# Mutations at the interface of a helical minibinder and a Bacillaceae group-specific protein

An acidic surface broken by small nonpolar patches poses a mixed problem: a binder must cover the patches without stranding nearby charges away from water or a partner. The site studied here, on a group-specific protein from Bacillaceae, presented such a surface along a helix and an adjoining strand. The binder was a 66-residue protein with two helices.

Target sequence: MFDPTAFENMRVVMDGIFYDKDLSGEIIITDRNDIMNTAKLSRSYDLSFQLPSAEQESVTCKFTLSAGLENFTAEMLRLSDELAGCIVVIEFTLKHEYSEPLFLQIEEMLTSIWGSKRAIKLTVCRDSIKARKKAYYTGIVSFNRIIHEEQIDDLTEMTDYMLLTLEKLEGITLS

Starting binder: MRREIYAIYKSLLDEYLEAYKEFKKLKKEGYPENDPEMRALRAKMKILVVEMDIALSILFEYFRRR

Predicted structure:
């Protein structure tokens, strides 16, 4: 634990944004974790949520903020401005019947919303033996750089994109 | 009550953001790390984070119970 850090402040701000949206009824928070790995001197925060209209856990978003020893030491010892900050990952999970057209549709939609400047990975997992079992689509949006504390306004703007993505994913499953 | 805990959380968050803003201001003005006001703000922010985390844990527990 390093105090005060960009990680701590960014986490507190993001918690505030998500809980404000929960209070207002825009989202339902379904999970949260704040994990310290003392052996690696690393920390990870994640928060998962869905739209109120969604079936329980059918379409979810997880926001993850993490920092390791190299990020904390760069900040505290002023070794590198580039490394002083956090890694941000946003993950979308969709539970739905498997279909290759649906896979391609989700991939195109994620690319359209999040653009080419972020790494986008879509995978699907299903039980090959049990027919008609629902599959799990996982879309991961990764930023290819360290996010610095002064960029927190960008992160707050990204929550609007997270909600948009959930809305579009939910719309796909209803049609 | 859930509404009361939300109000406590919001108050703590507002207080934290004010303390952080003041901390950043003093840091820009060149206050050293061991300055009494800087140390007091850091201590206040640490306590507020713990209190916010407790409030959020209680709020999340209410969401998990159906």
């Amino acid at each position: 634990m390093f105090d005060p850090t960009a990680f701590e402040n960014m986490r507190v701000v993001m918690d505030g944004i998500f809980y404000d949206k929960d209070l207002s009824g825009e989202i339902i928070i379904t999970d949260r974790n704040d994990i310290m790995n003392t052996a690696k001197l690393s920390r990870s925060y994640d928060l998962s949520f869905q739209l109120p209209s969604a079936e329980q856990e059918s379409v979810t978003c997880k926001f993850t903020l993490s920092a390791g020893l190299e990020n904390f030491t760069a900040e505290m010892l002023r070794l590198s401005d580039e490394l002083a900050g956090c890694i941000v990952v946003i993950e979308f999970t969709l539970k739905h019947e498997y279909s290759e057209p649906l896979f391609l549709q989700i991939e195109e939609m994620l690319t359209s919303i999040w653009g080419s400047k972020r790494a986008i990975k879509l995978t699907v997992c299903r039980d090959s033996i049990k027919a008609r079992k629902k599959a799990y689509y996982t879309g991961i949006v990764s930023f290819n750089r360290i996010i610095h504390e002064e960029q927190i306004d960008d992160l707050t703007e990204m929550t609007d994109y997270m909600l948009l993505t959930l809305e579009k994913l939910e719309g796909i499953t209803l049609s | 009550m859930r509404r009361e805990i939300y109000a406590i959380y919001k108050s703590l968050l507002d207080e934290y953001l004010e303390a952080y803003k003041e901390f950043k201001k003093l840091k820009k003005e060149g206050y050293p790390e061991n300055d009494p006001e800087m140390r007091a703000l850091r201590a206040k922010m640490k306590i507020l984070v713990v209190e916010m985390d407790i409030a959020l844990s209680i709020l999340f527990e209410y969401f998990r119970r159906r």

All structures and binding effects were computed, not measured, and may be mistaken. Each design was built from and compared with the best so far, called the reference. Mutated positions always belong to the binder.

## D53Q and L56Y

D53 formed a salt bridge with target R11, close to the like-charged D15, while L56 lay against target D15, Y19 and R32. Mutating both was predicted to weaken binding. No reliable pose emerged; the larger tyrosine may have fitted poorly.

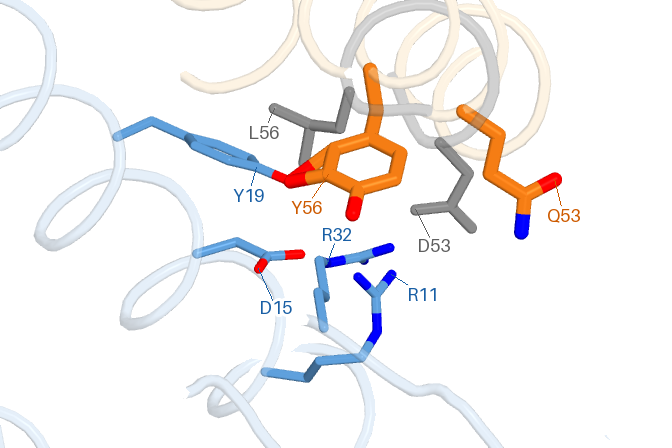
D53Q and L56Y with target R11, D15, Y19 and R32 (old side chains gray, new orange, target blue). Only one of the repeated predictions is pictured each time, with dashes for its possible hydrogen bonds; some don't hold up in repeat predictions, and the text doesn't count them.

## Y9K and Y16W

Y9 rested on target G16 and hydrogen-bonded to its backbone, and Y16 covered target V12. The design scored below the reference. Tryptophan spread across target N9, V12 and V13, but lysine only grazed the surface, suggesting that broader packing did not repay the lost hydrogen bond.

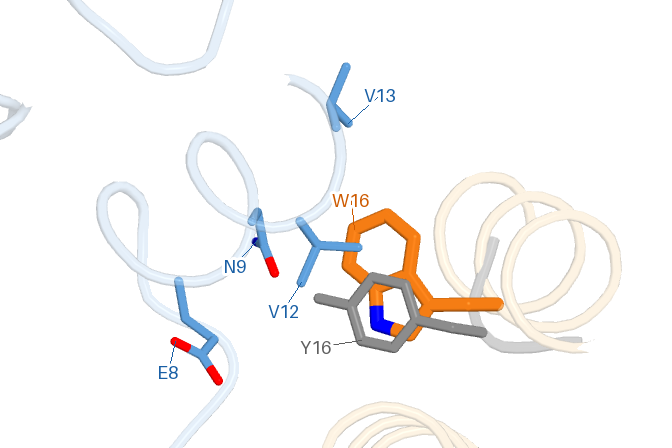
Y16W with target E8, N9, V12 and V13.

## R2K and D53Q

R2 brushed target D22, and D53 paired with target R11. The mutations were predicted to be neutral and were not kept. Neither new residue made substantial contact, and binder Y6 lost its hydrogen bond to target D22. A new salt bridge from binder K24 to target E149 may have compensated.

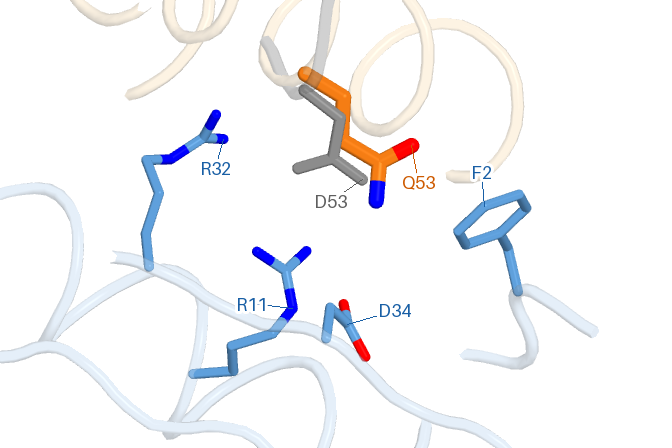
D53Q with target F2, R11, R32 and D34.

## Y9K and V49T

Y9 bonded to the backbone of target G16, and V49 sat against target E8. This design underperformed in silico. It could not be placed confidently, so the lost ring and the more polar threonine both remained plausible causes.

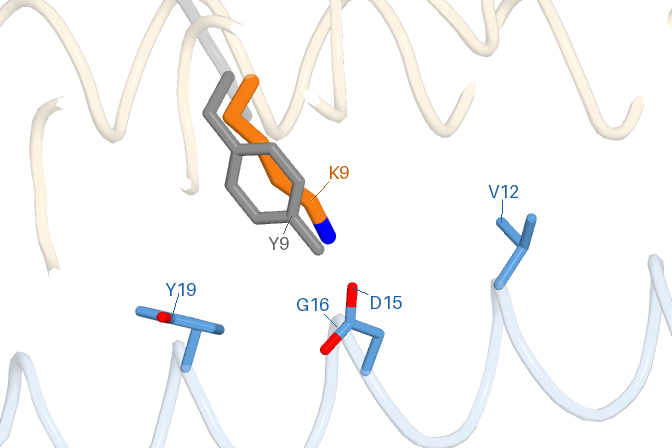
Y9K with target V12, D15, G16 and Y19.

## R42Y and F60E

R42 contacted target P4, and F60 lay along the target strand from I29 to R32. The pair was predicted to strengthen binding and entered the reference. Y42 made only glancing contacts, whereas E60 hydrogen-bonded to target Y19 and paired with target R32. Salt bridges also appeared from binder D53 to target R32 and from binder K24 to target E149. This polar network may explain the gain, although neither mutation was tested alone.

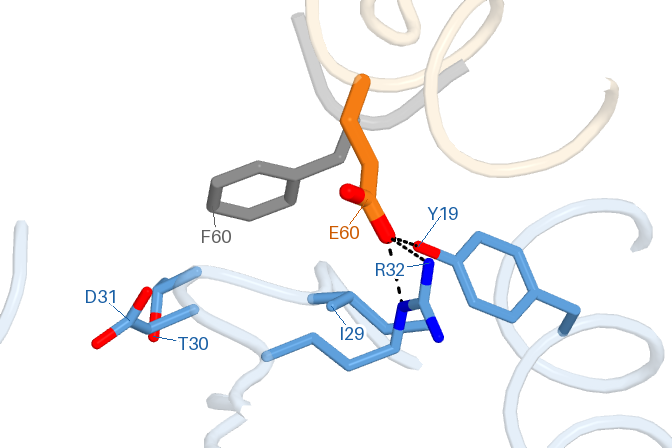
F60E with target Y19 and I29 to R32.

## Y20L and R65L

Y20 lay against target N9 and E149, hydrogen-bonding to the latter, while R65 bonded to the backbone of target D22 and L23. The two leucines were expected to hurt. L20 retained only the N9 contact and L65 had no lasting partner, consistent with a cost for removing hydrogen-bond donors.

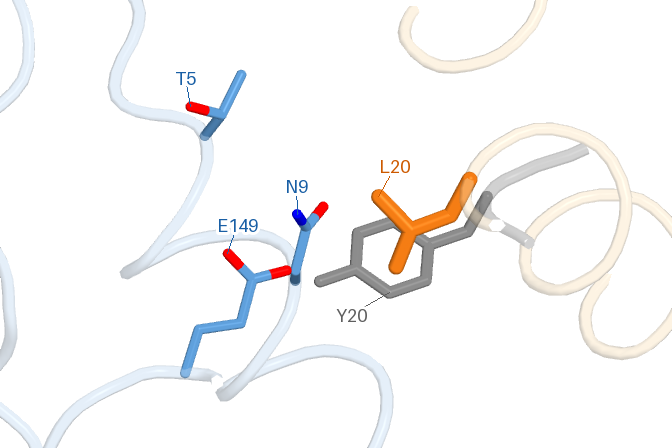
Y20L with target T5, N9 and E149.

## V49T and I58M

V49 contacted target E8, whereas I58 had no consistent target contact. The design scored far below the reference. T49 merely skimmed target R11 and V12, M58 stayed unengaged, and binder K24 lost its salt bridge. A hydroxyl may suit this packing site less than valine's methyl, though methionine could also have disturbed the binder.

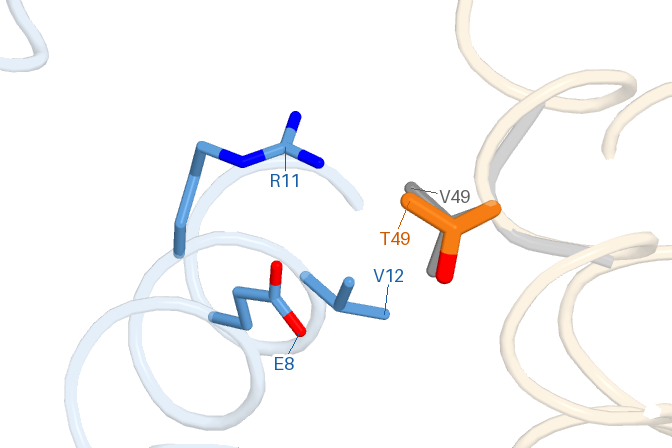
V49T with target E8, R11 and V12.

## Y42F and K46I

Y42 lightly touched target M1 and D3, and K46 formed salt bridges with target D3 and E8. The changes were predicted to be deleterious. Phenylalanine settled against target D3 and P4, but isoleucine made no steady contact. Losing the charge pairs probably outweighed the added packing.

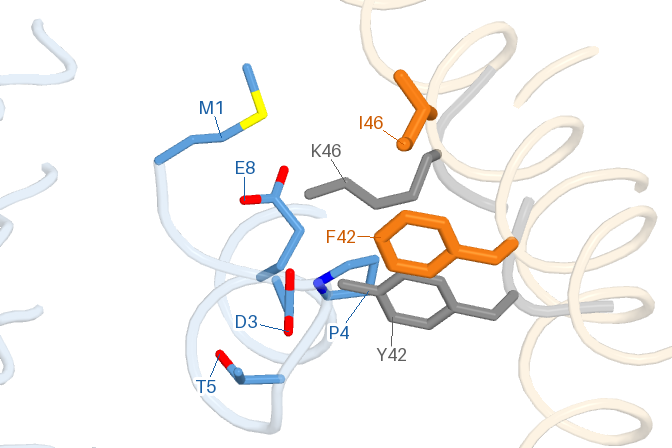
Y42F and K46I with target M1, D3, P4, T5 and E8.

## L13R and K27Q

L13 grazed target V12 and G16, while K27 had no regular target partner. The design underperformed by a wide margin in silico. It yielded no dependable pose, so contacts could not explain the loss.

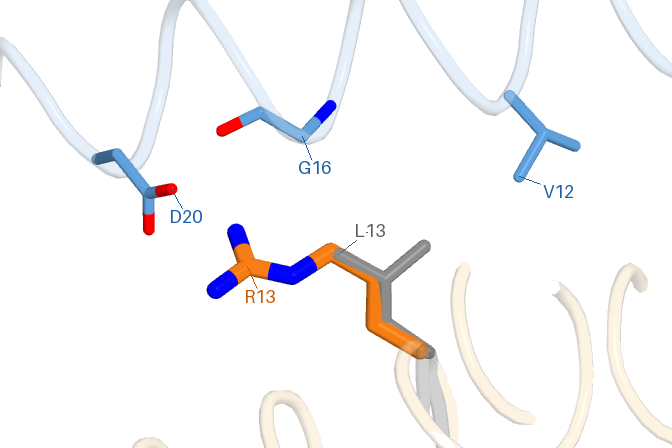
L13R, overlaid on the reference pose, with target V12, G16 and D20.

## Y16L and Y20Q

Y16 covered target V12, and Y20 engaged target N9 and E149. Replacing both was predicted to weaken binding greatly. The pose was uncertain, but removing rings from successive helical turns plausibly stripped away a continuous packing surface.

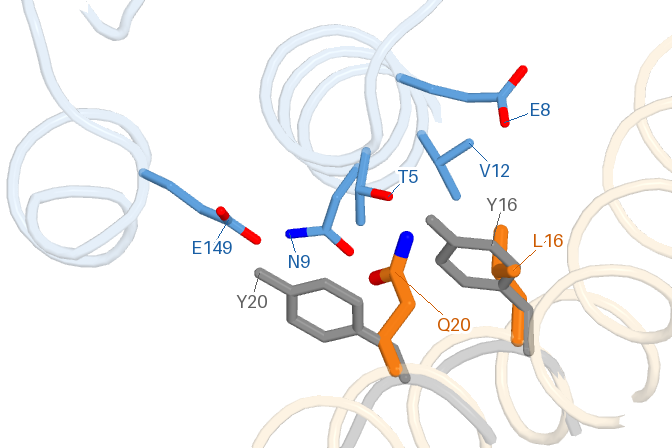
Y16L and Y20Q, overlaid on the reference pose, with target N9, V12 and E149.

## L13R and M45L

L13 made marginal contact with target V12 and G16, and M45 made none consistently. The design scored level with the reference and was not retained. R13 bonded to the backbone of target G16 and paired with target D20, but binder K10 lost its own bridge to D20, so gains and losses may have cancelled.

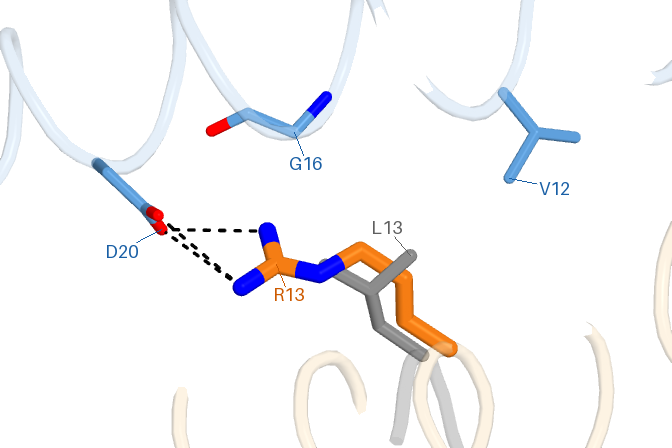
L13R with target V12, G16 and D20.

## Y9F and E60F

Y9 hydrogen-bonded to target G16, and E60 engaged target Y19 and R32. The phenylalanines were expected to hurt binding. F9 lay against target D15 and G16, and F60 returned to the strand. Packing apparently did not replace the polar bonds lost at both positions and between binder D53 and target R32.

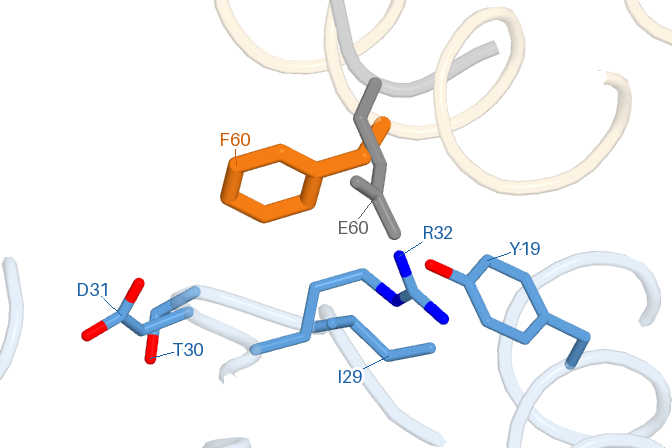
E60F with target Y19 and I29 to R32.

## Y9E and Y20Q

Y9 and Y20 hydrogen-bonded to target G16 and E149, respectively. Their replacement was predicted to be strongly deleterious, and no trustworthy pose resulted. Besides removing two rings, the mutations added negative charge near target D15, a possible source of repulsion.

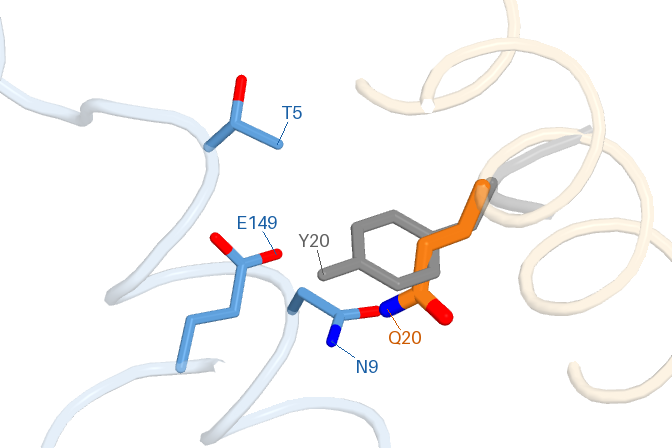
Y20Q, overlaid on the reference pose, with target T5, N9 and E149.

## L13R and E33L

L13 skimmed target V12 and G16, while E33, in the binder's loop, had no steady target contact. This design outperformed the reference in silico and replaced it. R13 again bonded to target G16 and took over target D20 from binder K10; L33 remained unengaged. Because L13R fared differently with each partner mutation, these contacts alone did not explain the gain.

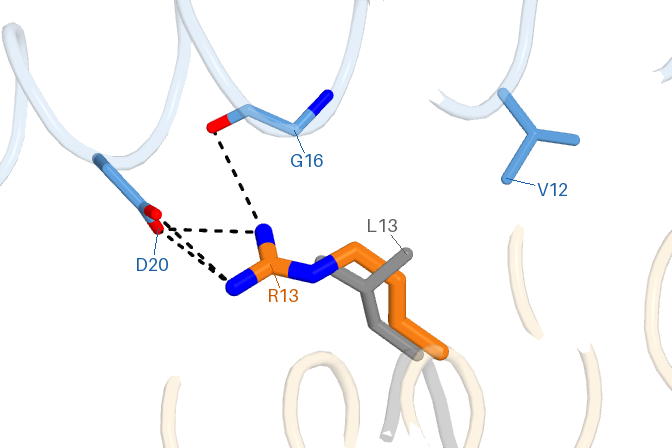
L13R with target V12, G16 and D20.

## K24G and D53A

K24 paired with target E149, and D53 with target R11 and R32. The design scored far below the reference and had no reliable placement. Neither new residue could form those salt bridges, and glycine may also have loosened the first helix.

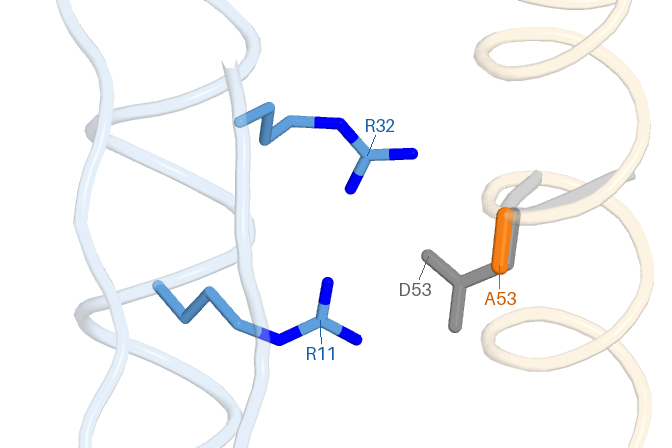
D53A, overlaid on the reference pose, with target R11 and R32.

## K44R and E60L

K44 had no persistent target contact, and E60 bonded to target Y19 and R32. The mutations were predicted to be beneficial and were carried forward. R44 stayed unengaged, L60 lay along target I29, T30 and D31, and the backbone of binder L56 gained a hydrogen bond to target Y19. Leucine may cover the strand without glutamate's desolvation cost or phenylalanine's bulk, although its effect was not isolated.

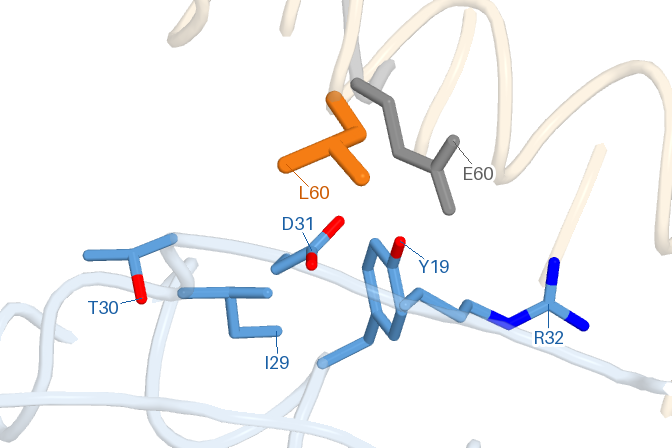
E60L with target Y19 and I29 to R32.

## Y9R and Y20F

Y9 bonded to the backbone of target G16, and Y20 to target E149. The pair was predicted to weaken binding sharply. F20 preserved the packing but lacked the hydroxyl, while R9 bonded to the backbone of target V12 instead. Binder R13 lost target G16 and binder K46 lost its bridge to target E8, suggesting a wider disturbance.

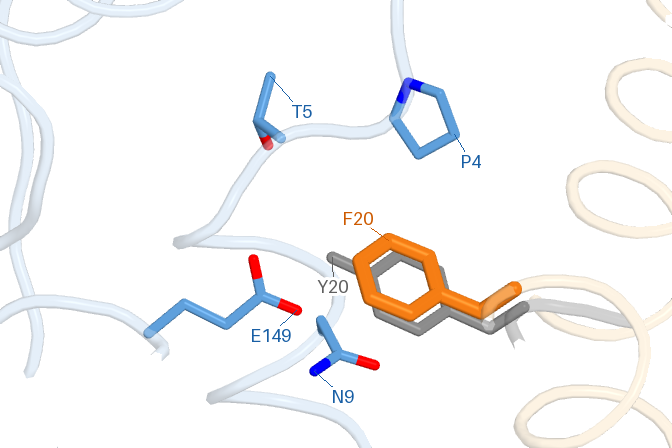
Y20F with target P4, T5, N9 and E149.

## The final design and the target's preferences

The best design carried L13R, E33L, R42Y, K44R and F60L, the last by way of glutamate. It scored far above the starting binder, with a confidently predicted interface.

Final binder: MRREIYAIYKSLRDEYLEAYKEFKKLKKEGYPLNDPEMRALYARMKILVVEMDIALSILLEYFRRR

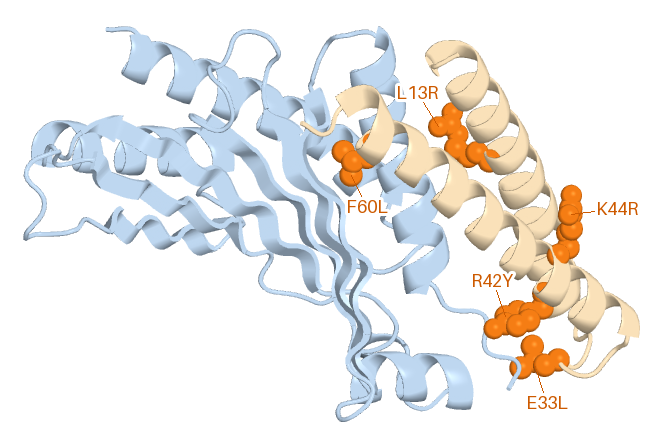
The final complex, with the target pale blue, the binder pale orange and side chains differing from the start as orange spheres.

On the binder's first helix, the predictions favored tyrosines: Y9 at the backbone of target G16, Y16 over target V12 and Y20 at target N9 and E149. Y6, never mutated, covered target Y19 and L23. Basic binder residues met the target's acids, R13 with D20, K24 with E149 and K46 with E8, although arginine at 13 depended on context.

On the second helix, they favored Y42 against target F2 to P4, nonpolar V49 and L56 along the target helix, and leucine at 60 on the strand, where glutamate was also accommodated. D53 paired with target R11 and R32, though glutamine was tolerated in one pairing.

Because mutations came in pairs, these preferences remain inferences. The predictions argued against replacing the tyrosines at 9, 16 and 20, making 49 polar, enlarging 56, or removing the charge at 46 or at 24 and 53 together.